# Design review: a minibinder against tail completion protein gp17

The target was tail completion protein gp17 from Cyclobacteriaceae.

Target sequence: MKVEEIIYSILFADVNINNIVGNNIFPIRAAQGKNLPFITYTVTSIEPNAGKREVSAFDTYMIDIDIFSATFSQLISLVDSVRENFEAVNFESDGVGVEFDFLNIKEDYKNDAQLFNKTVSIIGHYYSV

Starting binder sequence: QRPSLNQILRFVFLFDRLKDENGKVSKEQMKEILKEIGVDYKDDEEFDYFFDEAKKKFGDEDPDDFLDFQMAPYVMVQIARNR

Here is the predicted structure of the unmutated complex.
Amino acid sequence: MKVEEIIYSILFADVNINNIVGNNIFPIRAAQGKNLPFITYTVTSIEPNAGKREVSAFDTYMIDIDIFSATFSQLISLVDSVRENFEAVNFESDGVGVEFDFLNIKEDYKNDAQLFNKTVSIIGHYYSV
Amino acid sequence: QRPSLNQILRFVFLFDRLKDENGKVSKEQMKEILKEIGVDYKDDEEFDYFFDEAKKKFGDEDPDDFLDFQMAPYVMVQIARNR
């Protein structure tokens, strides 16, 4: 799916993220048994917008980027970089448009492994021009 | 130093258009993508070095000349950072 490829490539290309996690950026389904630090991404919902005009339809993507780290300072650095990469993104190419924006940051309190974890949630719009 | 957002997005669109039924692009298609988006490499030796590094990093021990969407961004990013 093109939106997931875009998310992966943006995360992987960020210098701060890459220096910290290397290639440990996975779809959530592939994250079991991974060494810290790592990042997972998942599309939590896709909602079509088949608006009244049908000539301009787009899909809205809800995306969670989960960040796992052994230290709090490293976690915060990663969170800041992830947020910055997806805040107010707008791009059109090859008859396709992509928009991303930051929604919120959540903490995960259900971690028995004594990990530091935060989730950066983003919204994406993907449409044909 | 790093690919621009424009280069990243164009990379993804070109990869998706060129990928085969297994979700992979050939070595030659990857070179075409890099040229089109403006990520220059010095010569085929530099390209092959990062191509082989991607195969090792992602645990692809099978020696084919194809890149999936996890390996291909590695090649793009490493070449861009090498400039």
């Amino acid at each position: 799916m093109k939106v997931e490829e875009i998310i992966y490539s943006i995360l992987f290309a960020d210098v701060n993220i890459n220096n910290i996690v290397g290639n440990n950026i996975f779809p959530i389904r592939a994250a079991q048994g991974k060494n810290l630090p790592f990042i997972t991404y998942t599309v939590t919902s896709i909602e079509p917008n088949a608006g009244k005009r049908e000539v301009s339809a787009f899909d809205t993507y809800m995306i969670d980027i989960d960040i796992f780290s052994a230290t709090f300072s490293q976690l915060i650095s990663l969170v800041d970089s992830v947020r910055e990469n997806f805040e107010a993104v707008n791009f059109e190419s090859d008859g396709v448009g992509v928009e991303f924006d930051f929604l919120n940051i959540k903490e995960d309190y259900k971690n028995d492994a004594q990990l530091f974890n935060k989730t950066v949630s983003i919204i994406g719009h993907y449409y044909s021009v | 130093q790093r690919p621009s957002l424009n280069q990243i997005l164009r990379f993804v669109f070109l990869f998706d258009r060129l990928k085969d039924e297994n979700g992979k692009v050939s070595k030659e298609q990857m070179k075409e993508i890099l040229k089109e988006i403006g990520v220059d490499y010095k010569d085929d030796e530099e390209f092959d070095y990062f191509f082989d590094e991607a195969k090792k990093k992602f645990g692809d021990e099978d020696p084919d000349d194809f890149l999936d969407f996890q390996m291909a961004p590695y090649v793009m990013v490493q070449i861009a950072r090498n400039r």

All structures and changes in binding described here were computed, not measured.

## 1. L to F at position 9

Binder L9, in helix 1, lay against target I6 and F91. Judged against the parent sequence, phenylalanine conferred no clear change in predicted binding, and leucine stayed. The ring kept those contacts and also reached target V89 and V98, suggesting that this hydrophobic patch had room for more bulk but did not reward it.

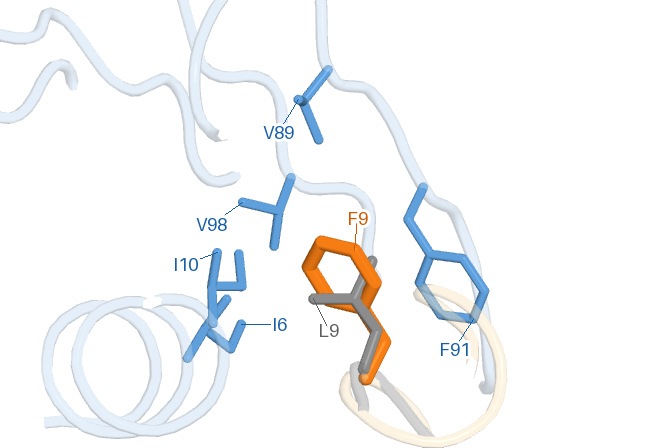
L to F at position 9, with the old side chain gray, the new one orange and target I6, I10, V89, F91 and V98 blue. Dashes in these pictures mark polar contacts in a single prediction; the text counts only contacts that most of the models share.

## 2. L to D at position 5

Binder L5, also in helix 1, touched target I10 and V89. Swapping in aspartate left a weaker predicted binder, and the mutation was dropped. D5 met only target F91, and binder R2 lost its salt bridge to target D14, although binder F13 gained target Y126. Placing a carboxylate among nonpolar side chains was probably costly.

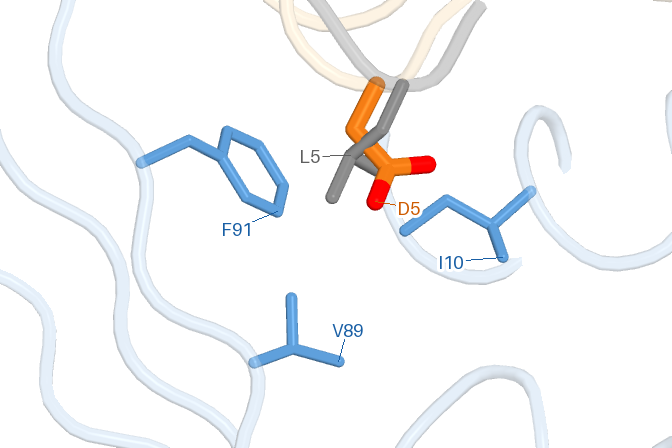
L to D at position 5, beside target I10, V89 and F91.

## 3. L to F at position 5

This step put an aromatic ring in place of the leucine touching target I10 and V89. Compared with the parent sequence, it was predicted to reduce affinity and was not kept. F5 retained both contacts and added target N85, while binder F13 reached target Y126. These contacts did not explain the loss.

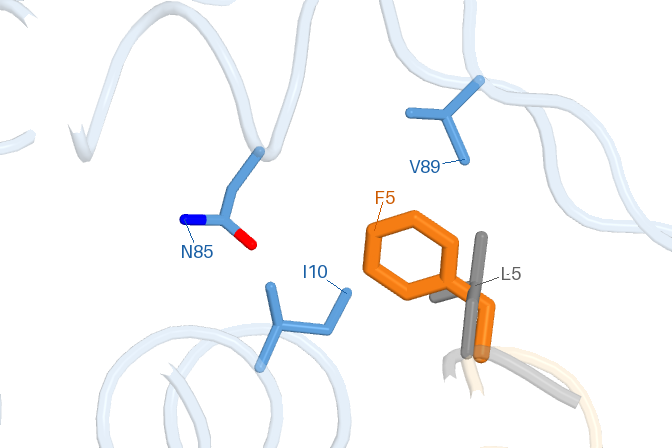
L to F at position 5, beside target I10, N85 and V89.

## 4. F to H at position 69

Binder F69, in helix 4, rested against target E5 and Y8. Taken on its own, histidine appeared neutral for modelled binding, so the parent sequence stood. H69 kept E5 but lost Y8. A polar ring beside the glutamate may have offset the missing aromatic contact.

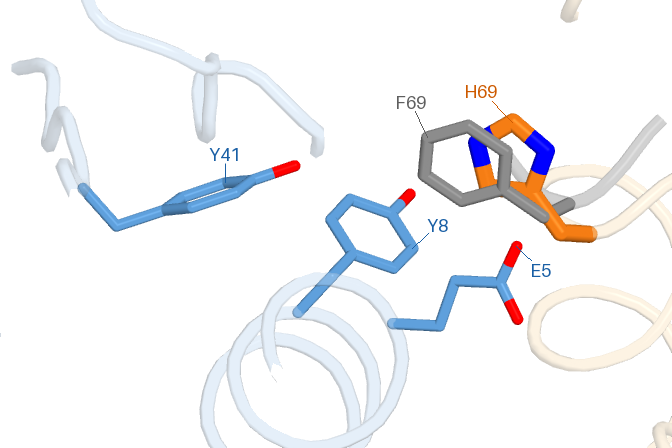
F to H at position 69, with target E5, Y8 and Y41.

## 5. R to E at position 81

Binder R81, in helix 4, hydrogen-bonded to target N18 and N19. Relative to the parent sequence, glutamate conferred diminished predicted binding and was discarded. E81 lost those bonds and only grazed target V15, probably because it was shorter and lacked arginine's hydrogen-bond donors.

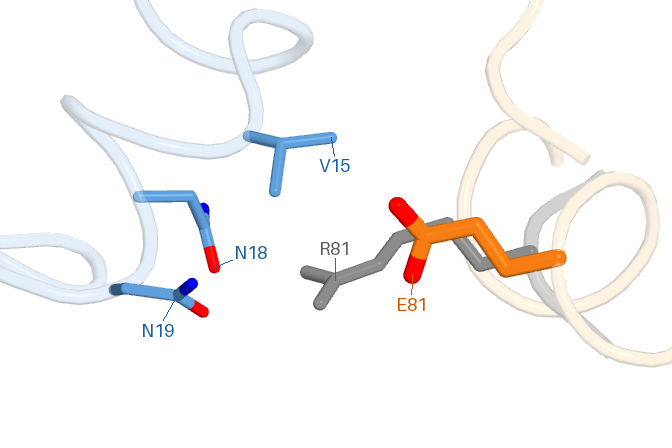
R to E at position 81, with target V15, N18 and N19.

## 6. Q to P at position 70

Binder Q70, in helix 4, made only glancing contact with target Y8. Swapping in proline left a stronger predicted binder, which became the parent sequence. P70 likewise just brushed Y8, while binder K57 settled against target N23. The local contacts explained little, but proline may have helped by restricting the backbone early in the helix.

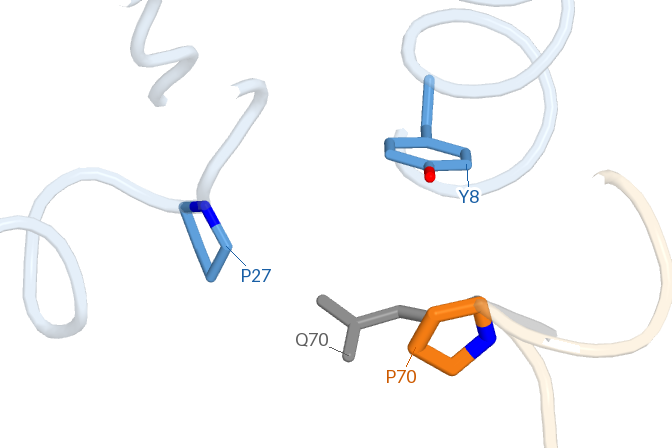
Q to P at position 70, near target Y8 and P27.

## 7. L to I at position 5

In the new parent sequence, binder L5 still touched target I10 and V89. Isoleucine was predicted to roughly preserve affinity and was not carried forward. I5 kept only I10, and binder K57 no longer nestled against target N23. A similarly sized hydrophobic residue apparently sufficed without the V89 contact.

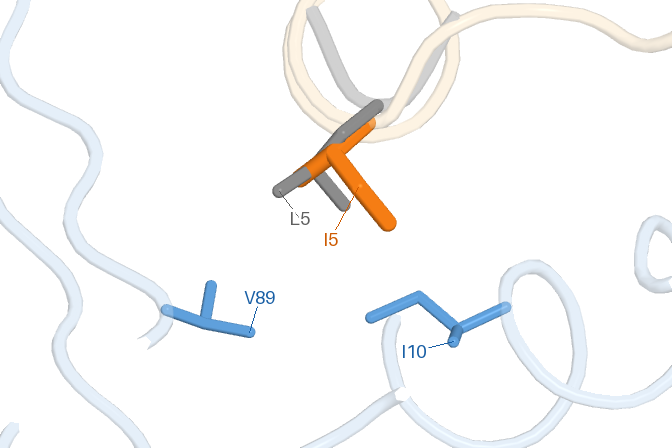
L to I at position 5, beside target I10 and V89.

## 8. P to N at position 73

Binder P73 sat within helix 4, against target Y8. Taken on its own, asparagine appeared to favor predicted binding by a large margin, and it joined the parent sequence. N73 kept Y8 and both contacted and hydrogen-bonded to target S9.

Contacts also shifted farther away. Binder P3 met target A13, binder L5 traded target V89 for F91, and binder R10 formed a salt bridge with target D94. Binder I8 lost target A13, and binder F13 lost target F91. The gain could have come from the new hydrogen bond, relief of proline strain in the helix or this wider resettling.

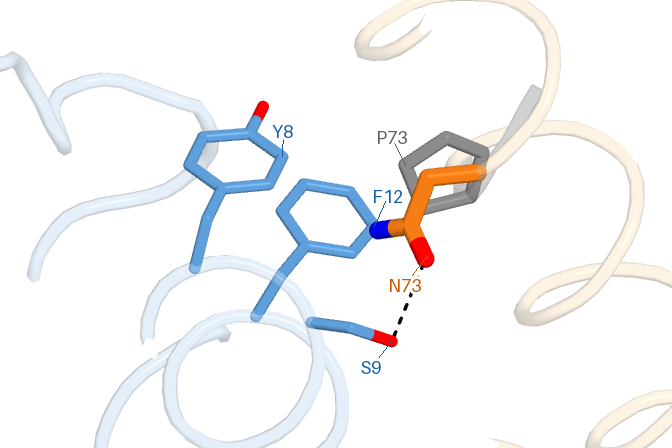
P to N at position 73, with target Y8, S9 and F12.

## 9. L to F at position 5

Binder L5 now lay against target I10 and F91. Judged against this parent sequence, phenylalanine conferred essentially no change in computed binding, and leucine stayed. F5 added target N85 and V89. Binder D16 gained a salt bridge to target K2, while binder R10 lost its bridge to target D94. The contrast with step 3 suggested that the shifted interface accommodated the ring more easily.

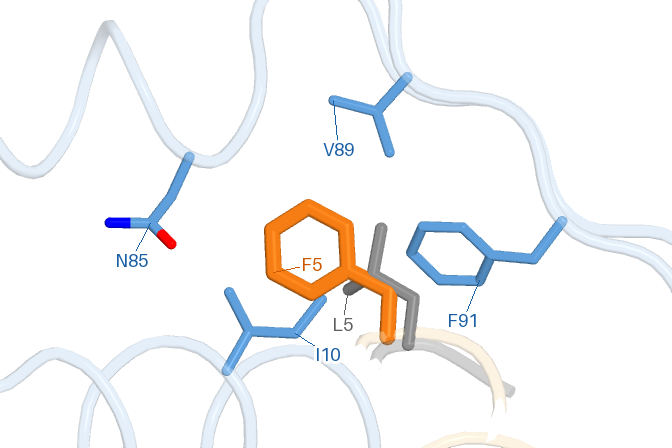
L to F at position 5, beside target I10, N85, V89 and F91.

## 10. F to L at position 13

Binder F13, in helix 1, touched target K2, V96 and Y126. Swapping in leucine left a stronger predicted binder, and the mutation was carried forward. L13 kept K2 and V96 but gave up Y126. Binder N6 gained a hydrogen bond to the backbone of target E92, and binder D16 a salt bridge to target K2. The smaller side chain may have let helix 1 seat more comfortably.

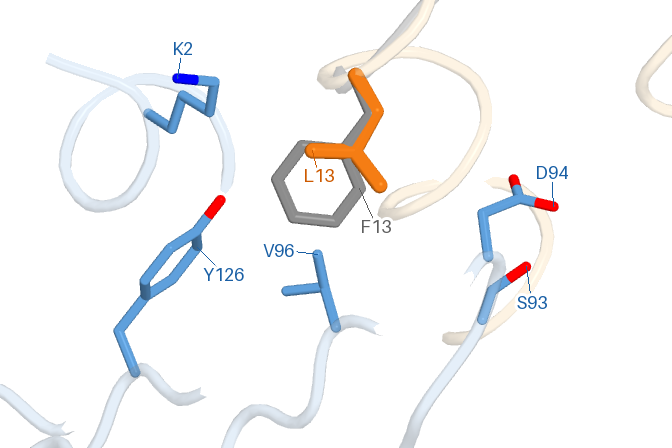
F to L at position 13, with target K2, S93, D94, V96 and Y126.

## 11. K to M at position 19

Binder K19, in a loop, had formed a salt bridge with target E5 in the starting design but had no persistent target contact in the parent sequence. Methionine was predicted to reduce affinity sharply and was rejected. The variant could not be placed reliably on the target, so its contacts offered no explanation. Lysine's charge may have mattered at longer range, since binder D16 lay close to the similarly charged target E5.

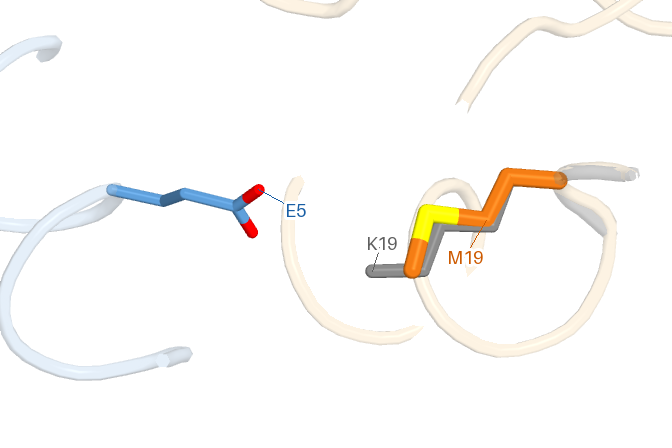
K to M at position 19, with the variant overlaid on the parent sequence's pose near target E5.

## 12. F to R at position 69

Binder F69 still rested against target E5 and Y8. Taken on its own, arginine appeared to strongly disfavor modelled binding, and phenylalanine stayed. The binding geometry was too uncertain to assign new contacts. Since histidine had been tolerated earlier, the site may have preferred a compact ring to a long, charged chain, despite the nearby glutamate.

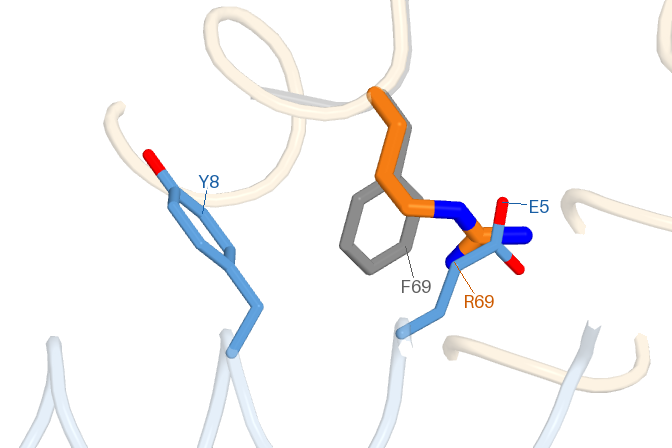
F to R at position 69, with the variant overlaid on the parent sequence's pose near target E5 and Y8.

## 13. R to Y at position 2

Binder R2, in the N-terminal loop, touched target A13 and D14, formed a salt bridge with D14, and hydrogen-bonded to target N85 and the backbone of target I10. Against the parent sequence, tyrosine conferred no appreciable change in predicted binding and was not adopted. Y2 merely skimmed A13. Arginine's polar network apparently contributed little overall, perhaps because water competed for the same partners.

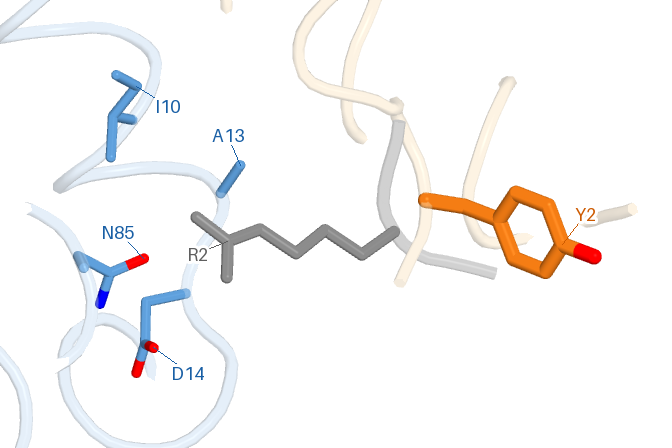
R to Y at position 2, with target I10, A13, D14 and N85.

## 14. F to M at position 58

Binder F58, in helix 3, leaned on target N23. Swapping in methionine left an about equally good predicted binder, and the parent sequence stood. M58 kept that contact, although the backbone hydrogen bond between binder K57 and target N23 disappeared. A flexible nonpolar chain seemed able to stand in for the ring.

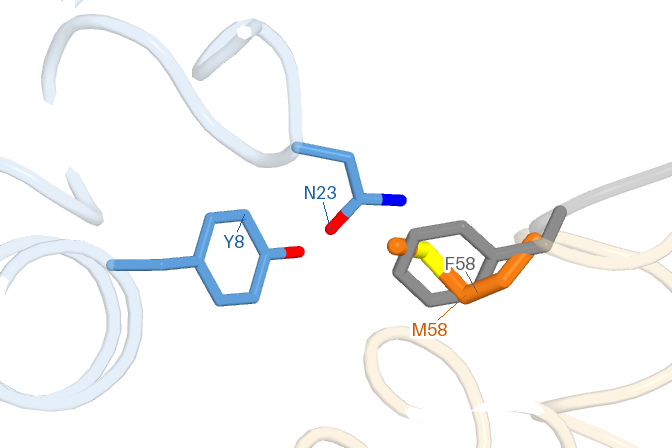
F to M at position 58, near target Y8 and N23.

## 15. R to H at position 2

This step again replaced the arginine that engaged target I10, A13, D14 and N85. Compared with the parent sequence, histidine was predicted to roughly preserve affinity, and arginine stayed. H2 touched only target V15, supporting the inference that the original contacts were dispensable.

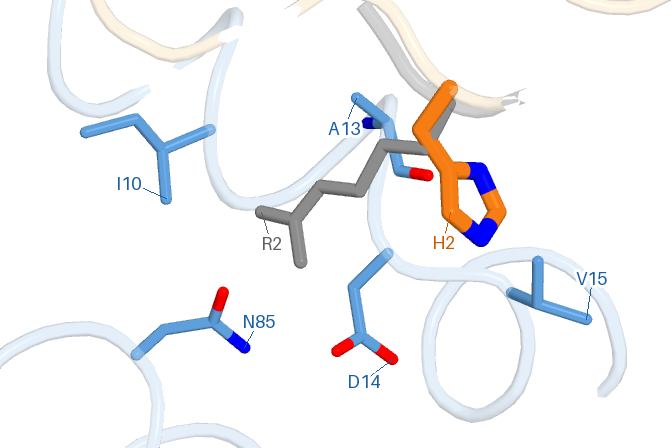
R to H at position 2, with target I10, A13, D14, V15 and N85.

## 16. L to G at position 13

Binder L13 lay against target K2 and V96. Taken on its own, glycine appeared to disfavor predicted binding and was not kept. G13 made no lasting contact with the target, and binder N6 lost its hydrogen bond to the backbone of target E92. Removing the side chain probably sacrificed useful packing and may have loosened the helix.

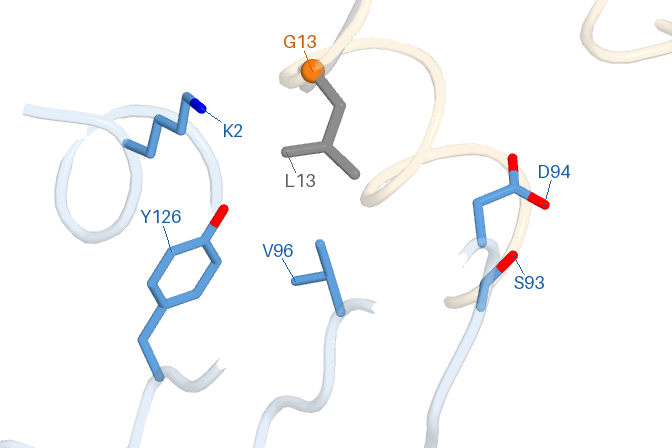
L to G at position 13, with target K2, S93, D94, V96 and Y126.

## The final design and what the predictions favored

The best design carried Q to P at position 70, P to N at position 73 and F to L at position 13. It was predicted to bind far better than the starting design, and its interface was modelled with confidence.

Final binder sequence: QRPSLNQILRFVLLFDRLKDENGKVSKEQMKEILKEIGVDYKDDEEFDYFFDEAKKKFGDEDPDDFLDFPMANYVMVQIARNR

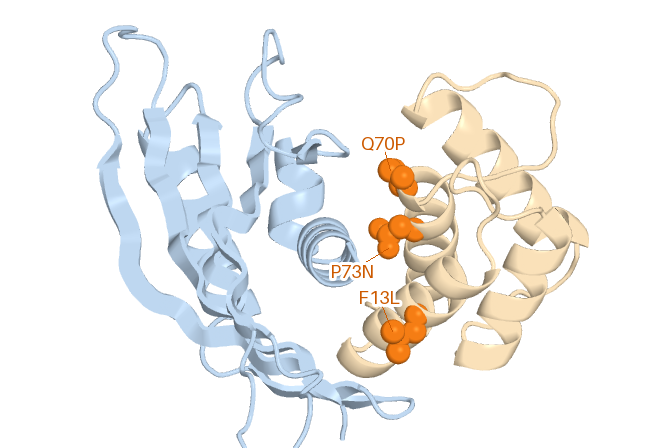
The whole final complex, with the target pale blue, the binder pale orange and side chains that differ from the start as orange spheres.

Helices 1 and 4 carried most of the modelled interface. In helix 1, binder L5, I8, L9, V12 and L13 covered a surface including target I6, I10, F91, V96 and V98, flanked by polar links from binder N6, R10 and D16. The predictions favored a medium-sized hydrophobic residue at position 13, where leucine beat both phenylalanine and glycine, and leucine or isoleucine at position 5. Aromatic bulk at positions 5 and 9 added contacts without benefit.

In helix 4, binder F69, P70, N73, Y74 and V77 covered target E5, Y8, S9, F12 and A13. The predictions favored a ring at position 69, proline at 70, asparagine at 73 bonding to target S9, and arginine at 81 reaching target N18. Binder positions 2 and 58 tolerated the replacements tried.

The predictions argued against acidic residues at binder positions 5 and 81 and glycine at 13, and most strongly against arginine at 69 and methionine in place of K19, even though that lysine made no steady contact in the final complex.